Swapping residues in a minibinder for a winged helix-turn-helix regulator

The target is a winged helix-turn-helix transcriptional regulator from Verrucomicrobiae.

Target sequence: MRSIKKSPIVVTSPPPKQKLSRPALEKVAGIFSAFADATRLSILQELRGGRLSVGELVANLGTSQANISKHLKLLHQAGLLTREREGLQVFYKVSEDSVYEMCQFACKRLNENAQASITEDYFI

Starting binder: SELAEIEGNARSATDPRARRLFERAARLLREARRRGESPELIEEAREAFGEAMDAYDAALDEELRRNQ

A model of the two together, with the target as the first chain:
């Protein structure tokens, strides 16, 4: 029998009195920066269905292979994607489903501000 | 398709070594298919592709560093 404990965001034992160093804050900012681009959000949206190759992302998003490769590099460097070479293709997938929690925070905020008359239902 | 993706990589590569290696991988794959999916030529294509990807990644890292 498996017991499920609450622990979505754990502010554990009393935090240290010291704040994060500047280099540590820059690492955190780097993760947020990886999300802050519409093309990169589109890539994450496409990857919801599982891994995709670079060619599949180019076809789905209708932009250049150079542009897609640059954005995939940025997402991968931020730890948001994993990459695997299979034969003569490279495939990408999200590193873990929790990556989408950042996207859903923003989408939920936008949906909560929406009036009944808007035509968008944000989901990434 | 694999061939279209390799050729797209070659066109997008600014690094001459990466471009040449992608072009070589594409040529080897085309020849392998012409010969009925030659396993030897496919493996050579995969090796060239791996080297091309390494060179491509290194060049992209450099570009991103310069353009921070």

Every structure and effect on binding here is a computed estimate, not a measurement.

How does the binder swap S12A affect the predicted thermodynamic favorability of binding?

Result: It goes up. In the binder's first helix, Ser12 rests against target Ala66, whereas Ala12 touches Gln65 as well. A methyl group probably suits this spot better than a hydroxyl, and alanine also favors helices. This mutant becomes the template, the best design so far, on which further swaps are made and judged.

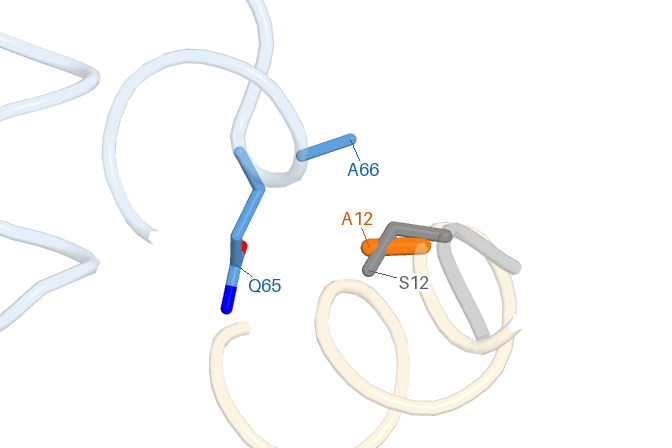
S12A beside target Gln65 and Ala66, with the old side chain gray, the new one orange and target residues blue. Only one of the repeated predictions is pictured each time, with dashes for its possible hydrogen bonds; some don't hold up in repeat predictions, and the text doesn't count them.

Is the N9H+L29F+L64Y mutant predicted to retain less affinity than the template?

Result: Yes, it retains less. Binder position 9 trades a hydrogen bond to target Gln65 for contact with Val54 and Val90. In the second helix, Phe29 meets target Leu88 as leucine did. In the third, Tyr64 gives up leucine's hold on target Lys70, Lys73 and Leu74, a plausible cost, though no swap is isolated.

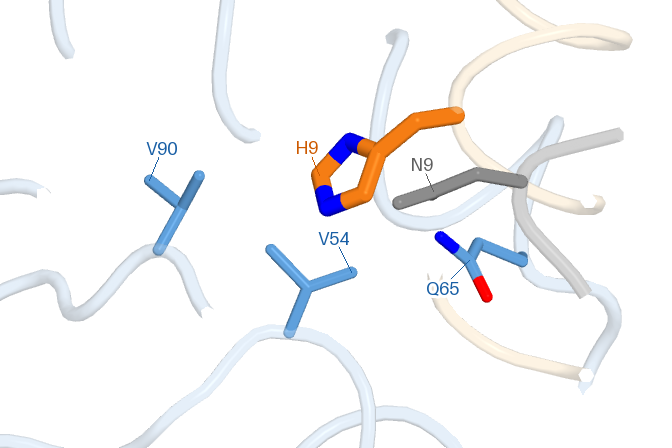
N9H with target Val54, Gln65 and Val90.

Would you estimate that F49H improves, impairs or maintains binding?

Result: It likely maintains it. Phe49, in the binder's third helix, lies against target Arg85, Leu88, Gln89 and Val90. Histidine keeps only Arg85 and Leu88, so a smaller, more polar ring seems sufficient. The template keeps Phe49.

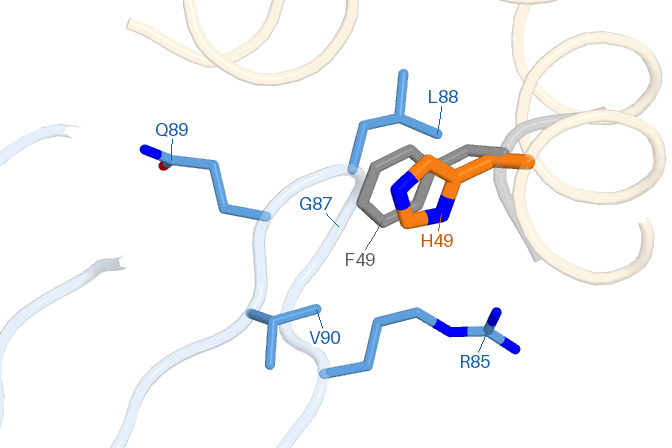
F49H with target Arg85 and Gly87 through Val90.

Briefly: D61Y and binding?

Result: It is predicted to impair it severely. Asp61, in the binder's third helix, forms a salt bridge with target Lys73 and a hydrogen bond with Gln77. With tyrosine, no reliable bound arrangement emerges, perhaps because a bulky neutral ring cannot replace the negative charge.

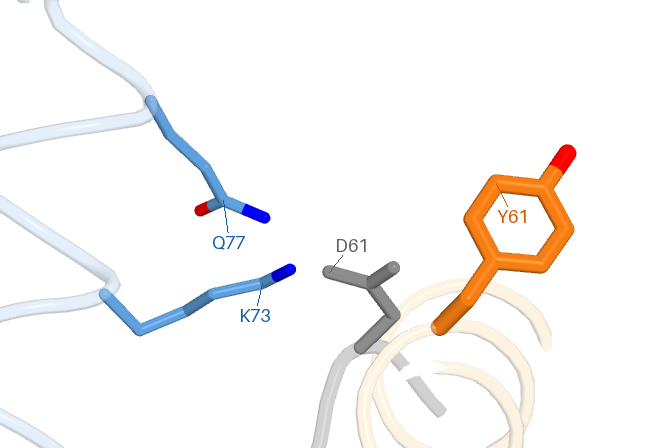
D61Y, overlaid on the earlier design's pose, with target Lys73 and Gln77.

Does D61W compromise predicted recognition of the target?

Result: Yes, badly. Tryptophan leans on target Lys73 and Gln77 but makes neither of aspartate's polar bonds. Binder Asp57 and Leu64 also let go of Lys73. Both aromatic swaps suggest that this site prefers a small acid, and Asp61 stays.

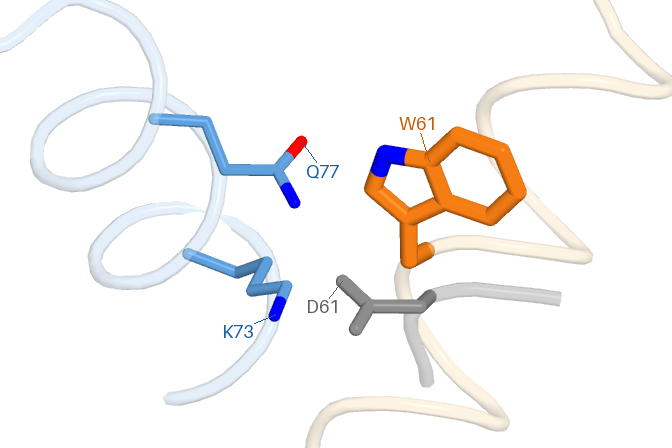
D61W with target Lys73 and Gln77.

Is the N9F mutant predicted to bind better than, worse than or the same as the template?

Result: Better. Binder Asn9 hydrogen-bonds to target Gln65, while phenylalanine lies against both Gln65 and Val54. Covering the nonpolar valine with a large hydrophobic ring apparently outweighs the lost bond. Phe9 joins Ala12 in the template.

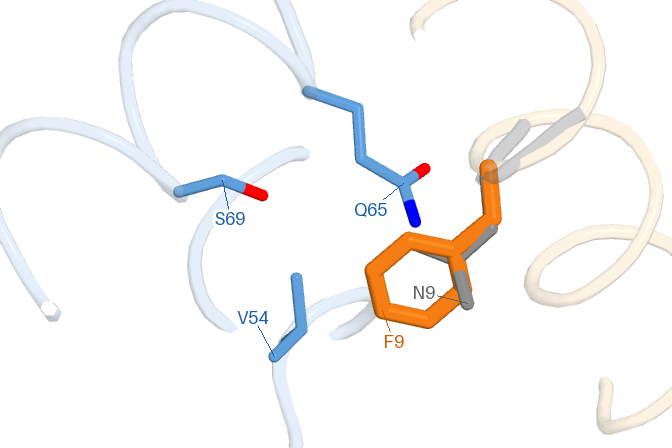
N9F with target Val54, Gln65 and Ser69.

What does S38D do to the computed favorability of binding?

Result: It is essentially unaffected. Position 38 lies in a binder loop, where neither serine nor aspartate makes lasting contact with the target. The template is unchanged.

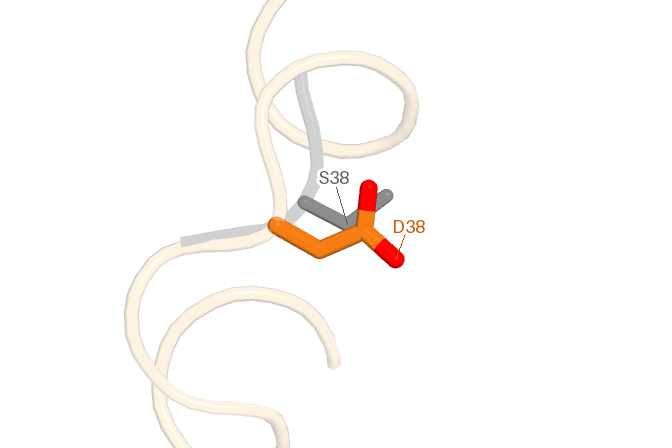
S38D, with no target residue near enough to draw.

Does the F9T+F49I+D57Q mutant retain less predicted affinity than the template?

Result: Yes, far less, and the model cannot place it with confidence. The binder gives up Phe9's ring against target Val54, Phe49's ring beside Leu88, and the acid that pairs Asp57 with Arg83. Threonine and isoleucine are also branched near the backbone, which helices tend to disfavor. Any of these changes could contribute.

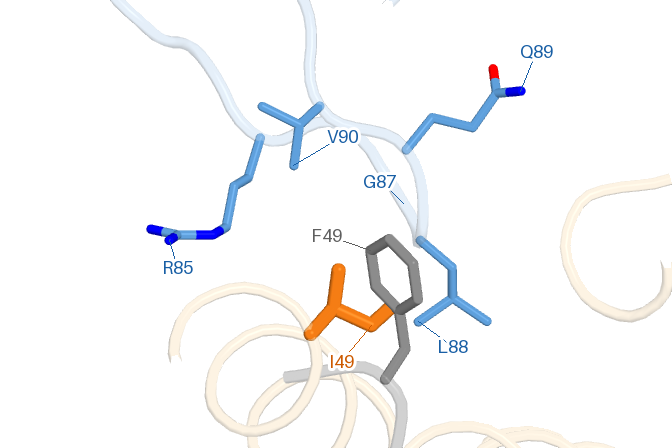
F49I with target Arg85 and Gly87 through Val90.

Is F49L expected to improve, impair or maintain binding?

Result: It likely impairs it greatly. Leucine touches target Arg85 and Leu88 but misses Gln89 and Val90, and binder Glu5 loses its hydrogen bond to the target's Val54 backbone. Histidine kept the same partners at position 49 without penalty, so those contacts alone don't explain the difference. A flat ring may matter more than hydrophobicity.

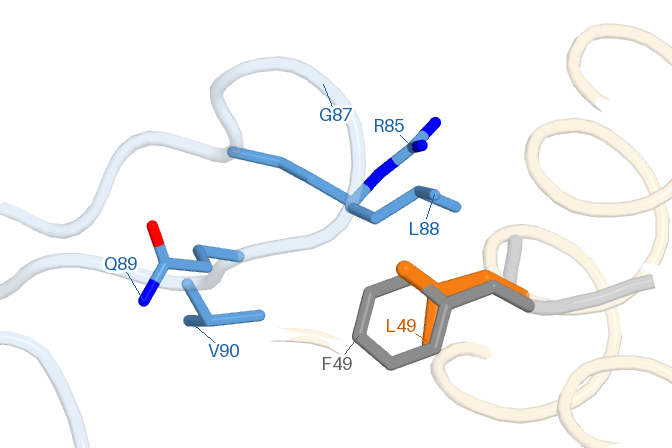
F49L with target Arg85 and Gly87 through Val90.

In short: A32E and binding?

Result: No real effect is predicted. Neither alanine nor glutamate at this site in the binder's second helix engages the target, so the new charge has no evident partner there. Ala32 stays.

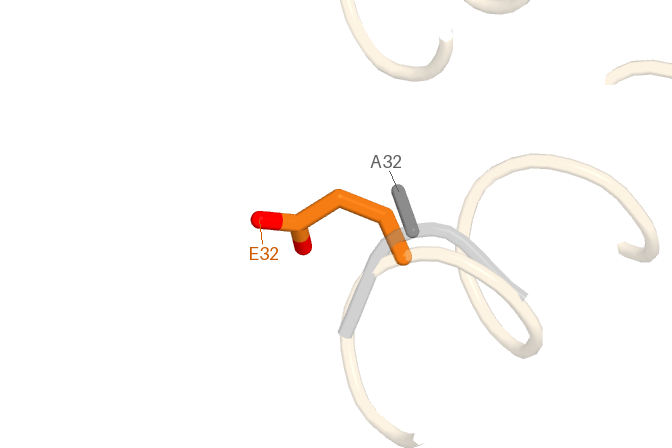
A32E, with no target residue in drawing range.

Is L29F expected to compromise recognition of the target?

Result: No, recognition is about the same. Either hydrophobic side chain at binder position 29 reaches target Leu88, and the template keeps leucine. This hints that the earlier N9H+L29F+L64Y setback came from its other swaps.

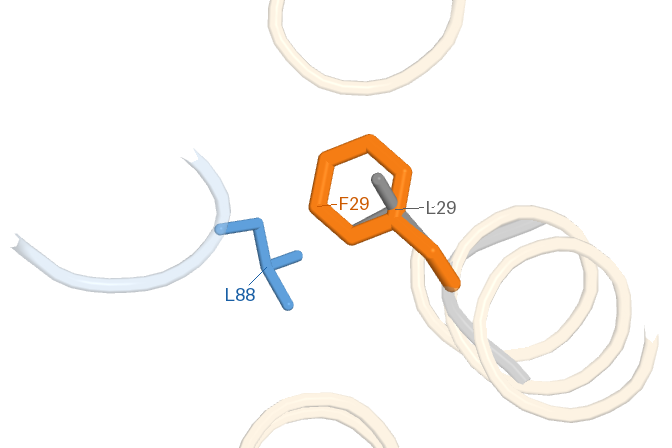
L29F with target Leu88.

Can you tell me whether F9H+L29G+L64I is predicted to bind better, worse or the same?

Result: Much worse. Binder His9 still touches target Val54 and hydrogen-bonds to Gln65. Gly29, however, has no side chain to offer target Leu88 and may loosen its own helix, while Ile64 keeps Lys73 and Leu74 but misses Lys70. Thinner packing is a plausible cause, though the blame cannot be divided.

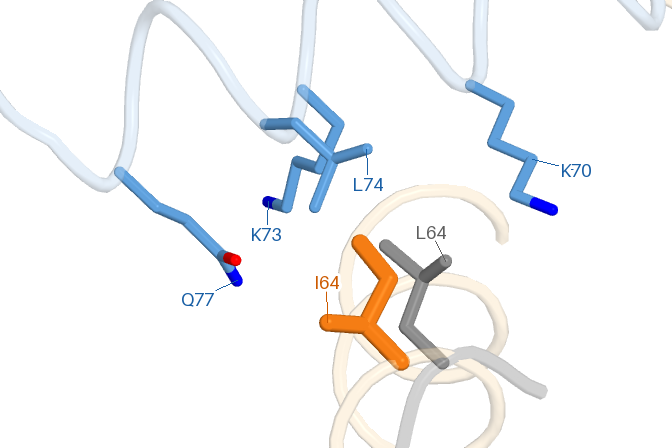
L64I with target Lys70, Lys73, Leu74 and Gln77.

How does the predicted favorability of binding respond to E2Q?

Result: It hardly moves. At the start of the binder's first helix, Glu2 touches target Leu88 and Gln89, while glutamine retains only Gln89. The charge seems dispensable, but with no gain predicted, Glu2 stays.

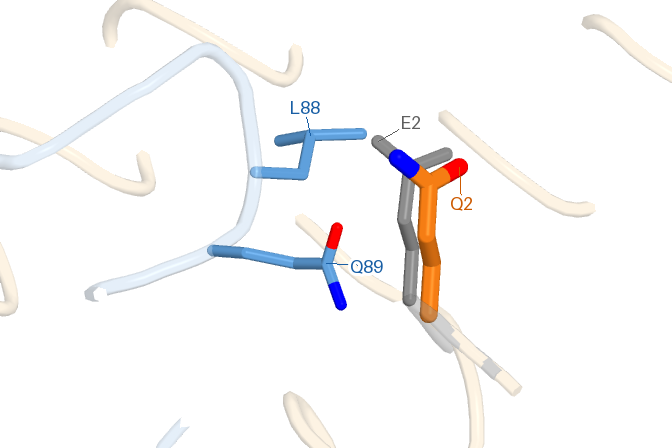
E2Q with target Leu88 and Gln89.

Would the E2A+F9L+G50R mutant be expected to retain less affinity than the template?

Result: Yes, much less. Binder Ala2 only grazes target Leu88 and Gln89, and Leu9 keeps Gln65 but loses Val54. In the third helix, where Gly50 scarcely reached target Arg85, arginine now presses against it. Like charges may repel there, although the reduced packing could matter too.

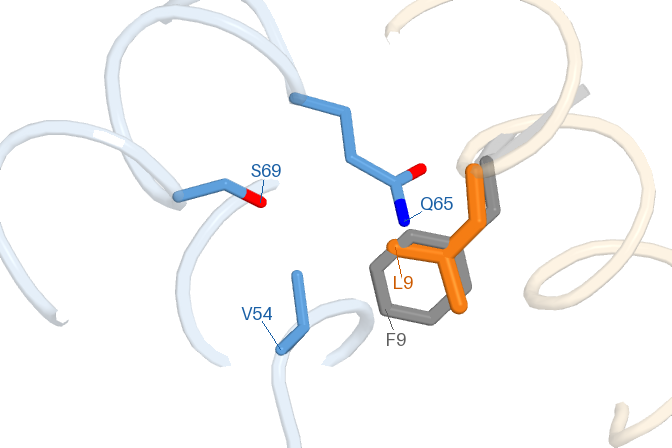
F9L with target Val54, Gln65 and Ser69.

What is your estimate for S38D+F49H+G50D: does it improve, impair or maintain binding?

Result: It likely improves it. Binder Asp50 makes a salt bridge and a backbone hydrogen bond with target Arg85. His49 touches fewer residues than phenylalanine did but hydrogen-bonds to the target's Leu88 backbone, and Asp38 remains out of contact. Binder Phe9 also gains target Val90. S38D and F49H each changed little alone, which points toward G50D, though it is never tested singly and may work together with the histidine. All three swaps enter the template.

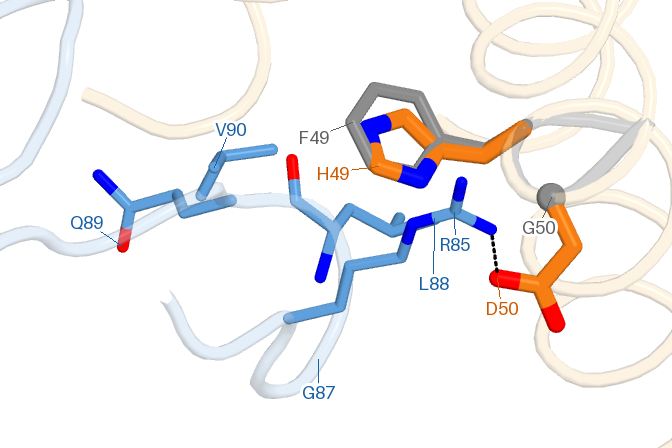
F49H+G50D with target Arg85 and Gly87 through Val90.

Briefly: G8L and binding?

Result: It is predicted to impair it. Gly8, in the binder's first helix, only brushes target Gln65, while leucine meets both Gln65 and Val58. Yet binder Phe9 loses target Val90, Ala45 loses Leu88, and Glu5 loses its backbone hydrogen bond to Gln65. The added bulk may nudge the binder out of position, so Gly8 stays.

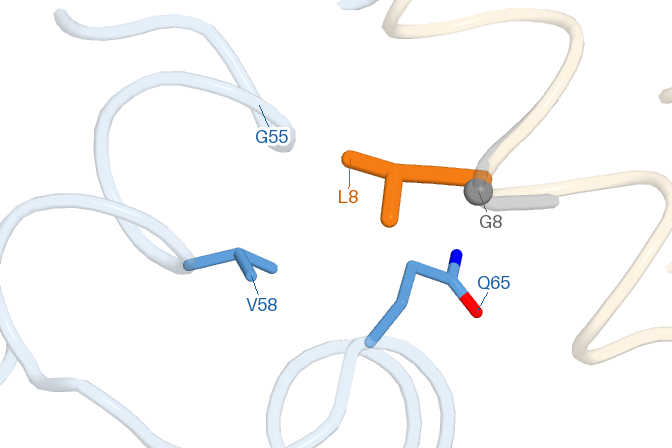
G8L with target Gly55, Val58 and Gln65.

Does E2K+Y56A+L64F compromise recognition of the target in the model?

Result: Yes, severely, leaving no trustworthy complex. The swaps reverse the charge of binder Glu2, which hydrogen-bonded to the target's Leu88 backbone, remove the Tyr56 ring and hydroxyl that engaged Ser69, and enlarge Leu64 beside Lys70, Lys73 and Leu74. Their separate effects are unknown.

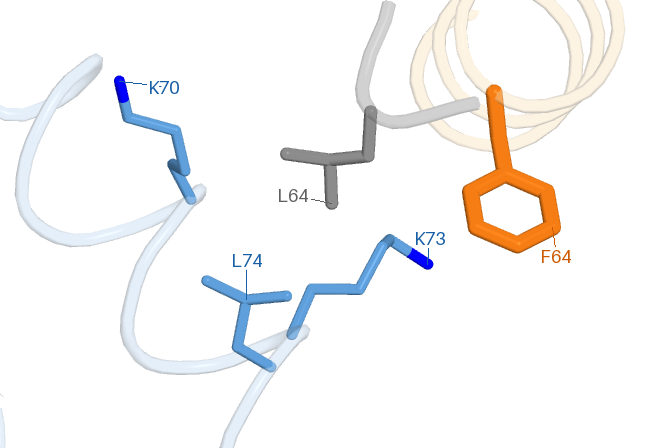
L64F, overlaid on the earlier design's pose, with target Lys70, Lys73 and Leu74.

Is the E2Q+E5Q+F9Q mutant better, worse or the same as the template in predicted binding?

Result: Far worse, with no dependable placement on the target. Binder Glu5 had hydrogen-bonded to target Ser53 and the backbones of Gly55 and Val90, a job suited to a carboxylate. Phe9 had covered target Val54, Gln65 and Val90. Since E2Q was tolerated earlier, the other swaps are the likelier causes.

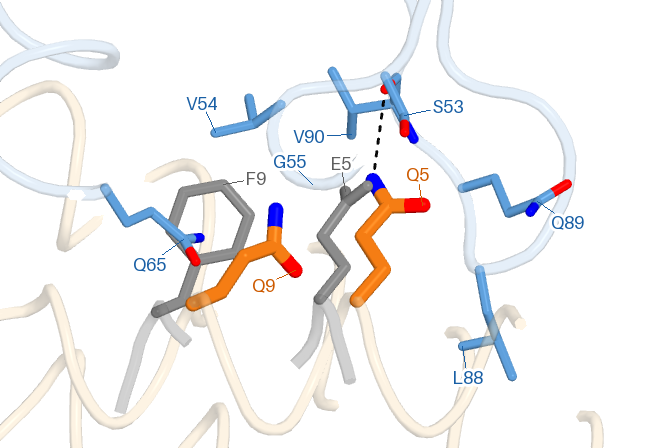
E5Q+F9Q with target Ser53 through Gly55, Gln65, and Leu88 through Val90.

The best design overall carries N9F+S12A+S38D+F49H+G50D. It has a confidently modelled interface and is predicted to bind far better than the starting binder.

Final binder: SELAEIEGFARAATDPRARRLFERAARLLREARRRGEDPELIEEAREAHDEAMDAYDAALDEELRRNQ

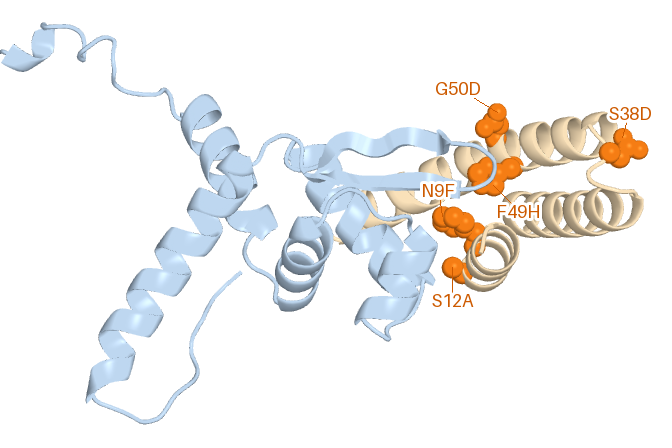
The final complex, with the target pale blue, the binder pale orange and side chains that differ from the start as orange spheres.

So what does this target want? In the binder's first helix, the predictions favor phenylalanine at 9 over target Val54 and Val90, and alanine at 12 against Gln65 and Ala66. They favor keeping Gly8 small and retaining Glu5, with its network of hydrogen bonds. Around target Leu88, they favor a ring at binder position 49 and accept leucine or phenylalanine at 29.

Along the third helix, the predictions favor acids facing the target's positive charges: Asp50, Asp54 and Asp57 toward Arg85, Asp57 also toward Arg83, and Asp61 toward Lys73. Binder Tyr56, Leu60 and Leu64 supply packing along target Ser69 to Leu74, although none is tested alone.

The predictions argue against large aromatics at binder position 61 and leucine at 8 or 49. Less certainly, because these come only with other swaps, they discourage arginine at 50, glycine at 29 and replacing Leu64. The single swaps at 32 and 38, away from the target, make little predicted difference.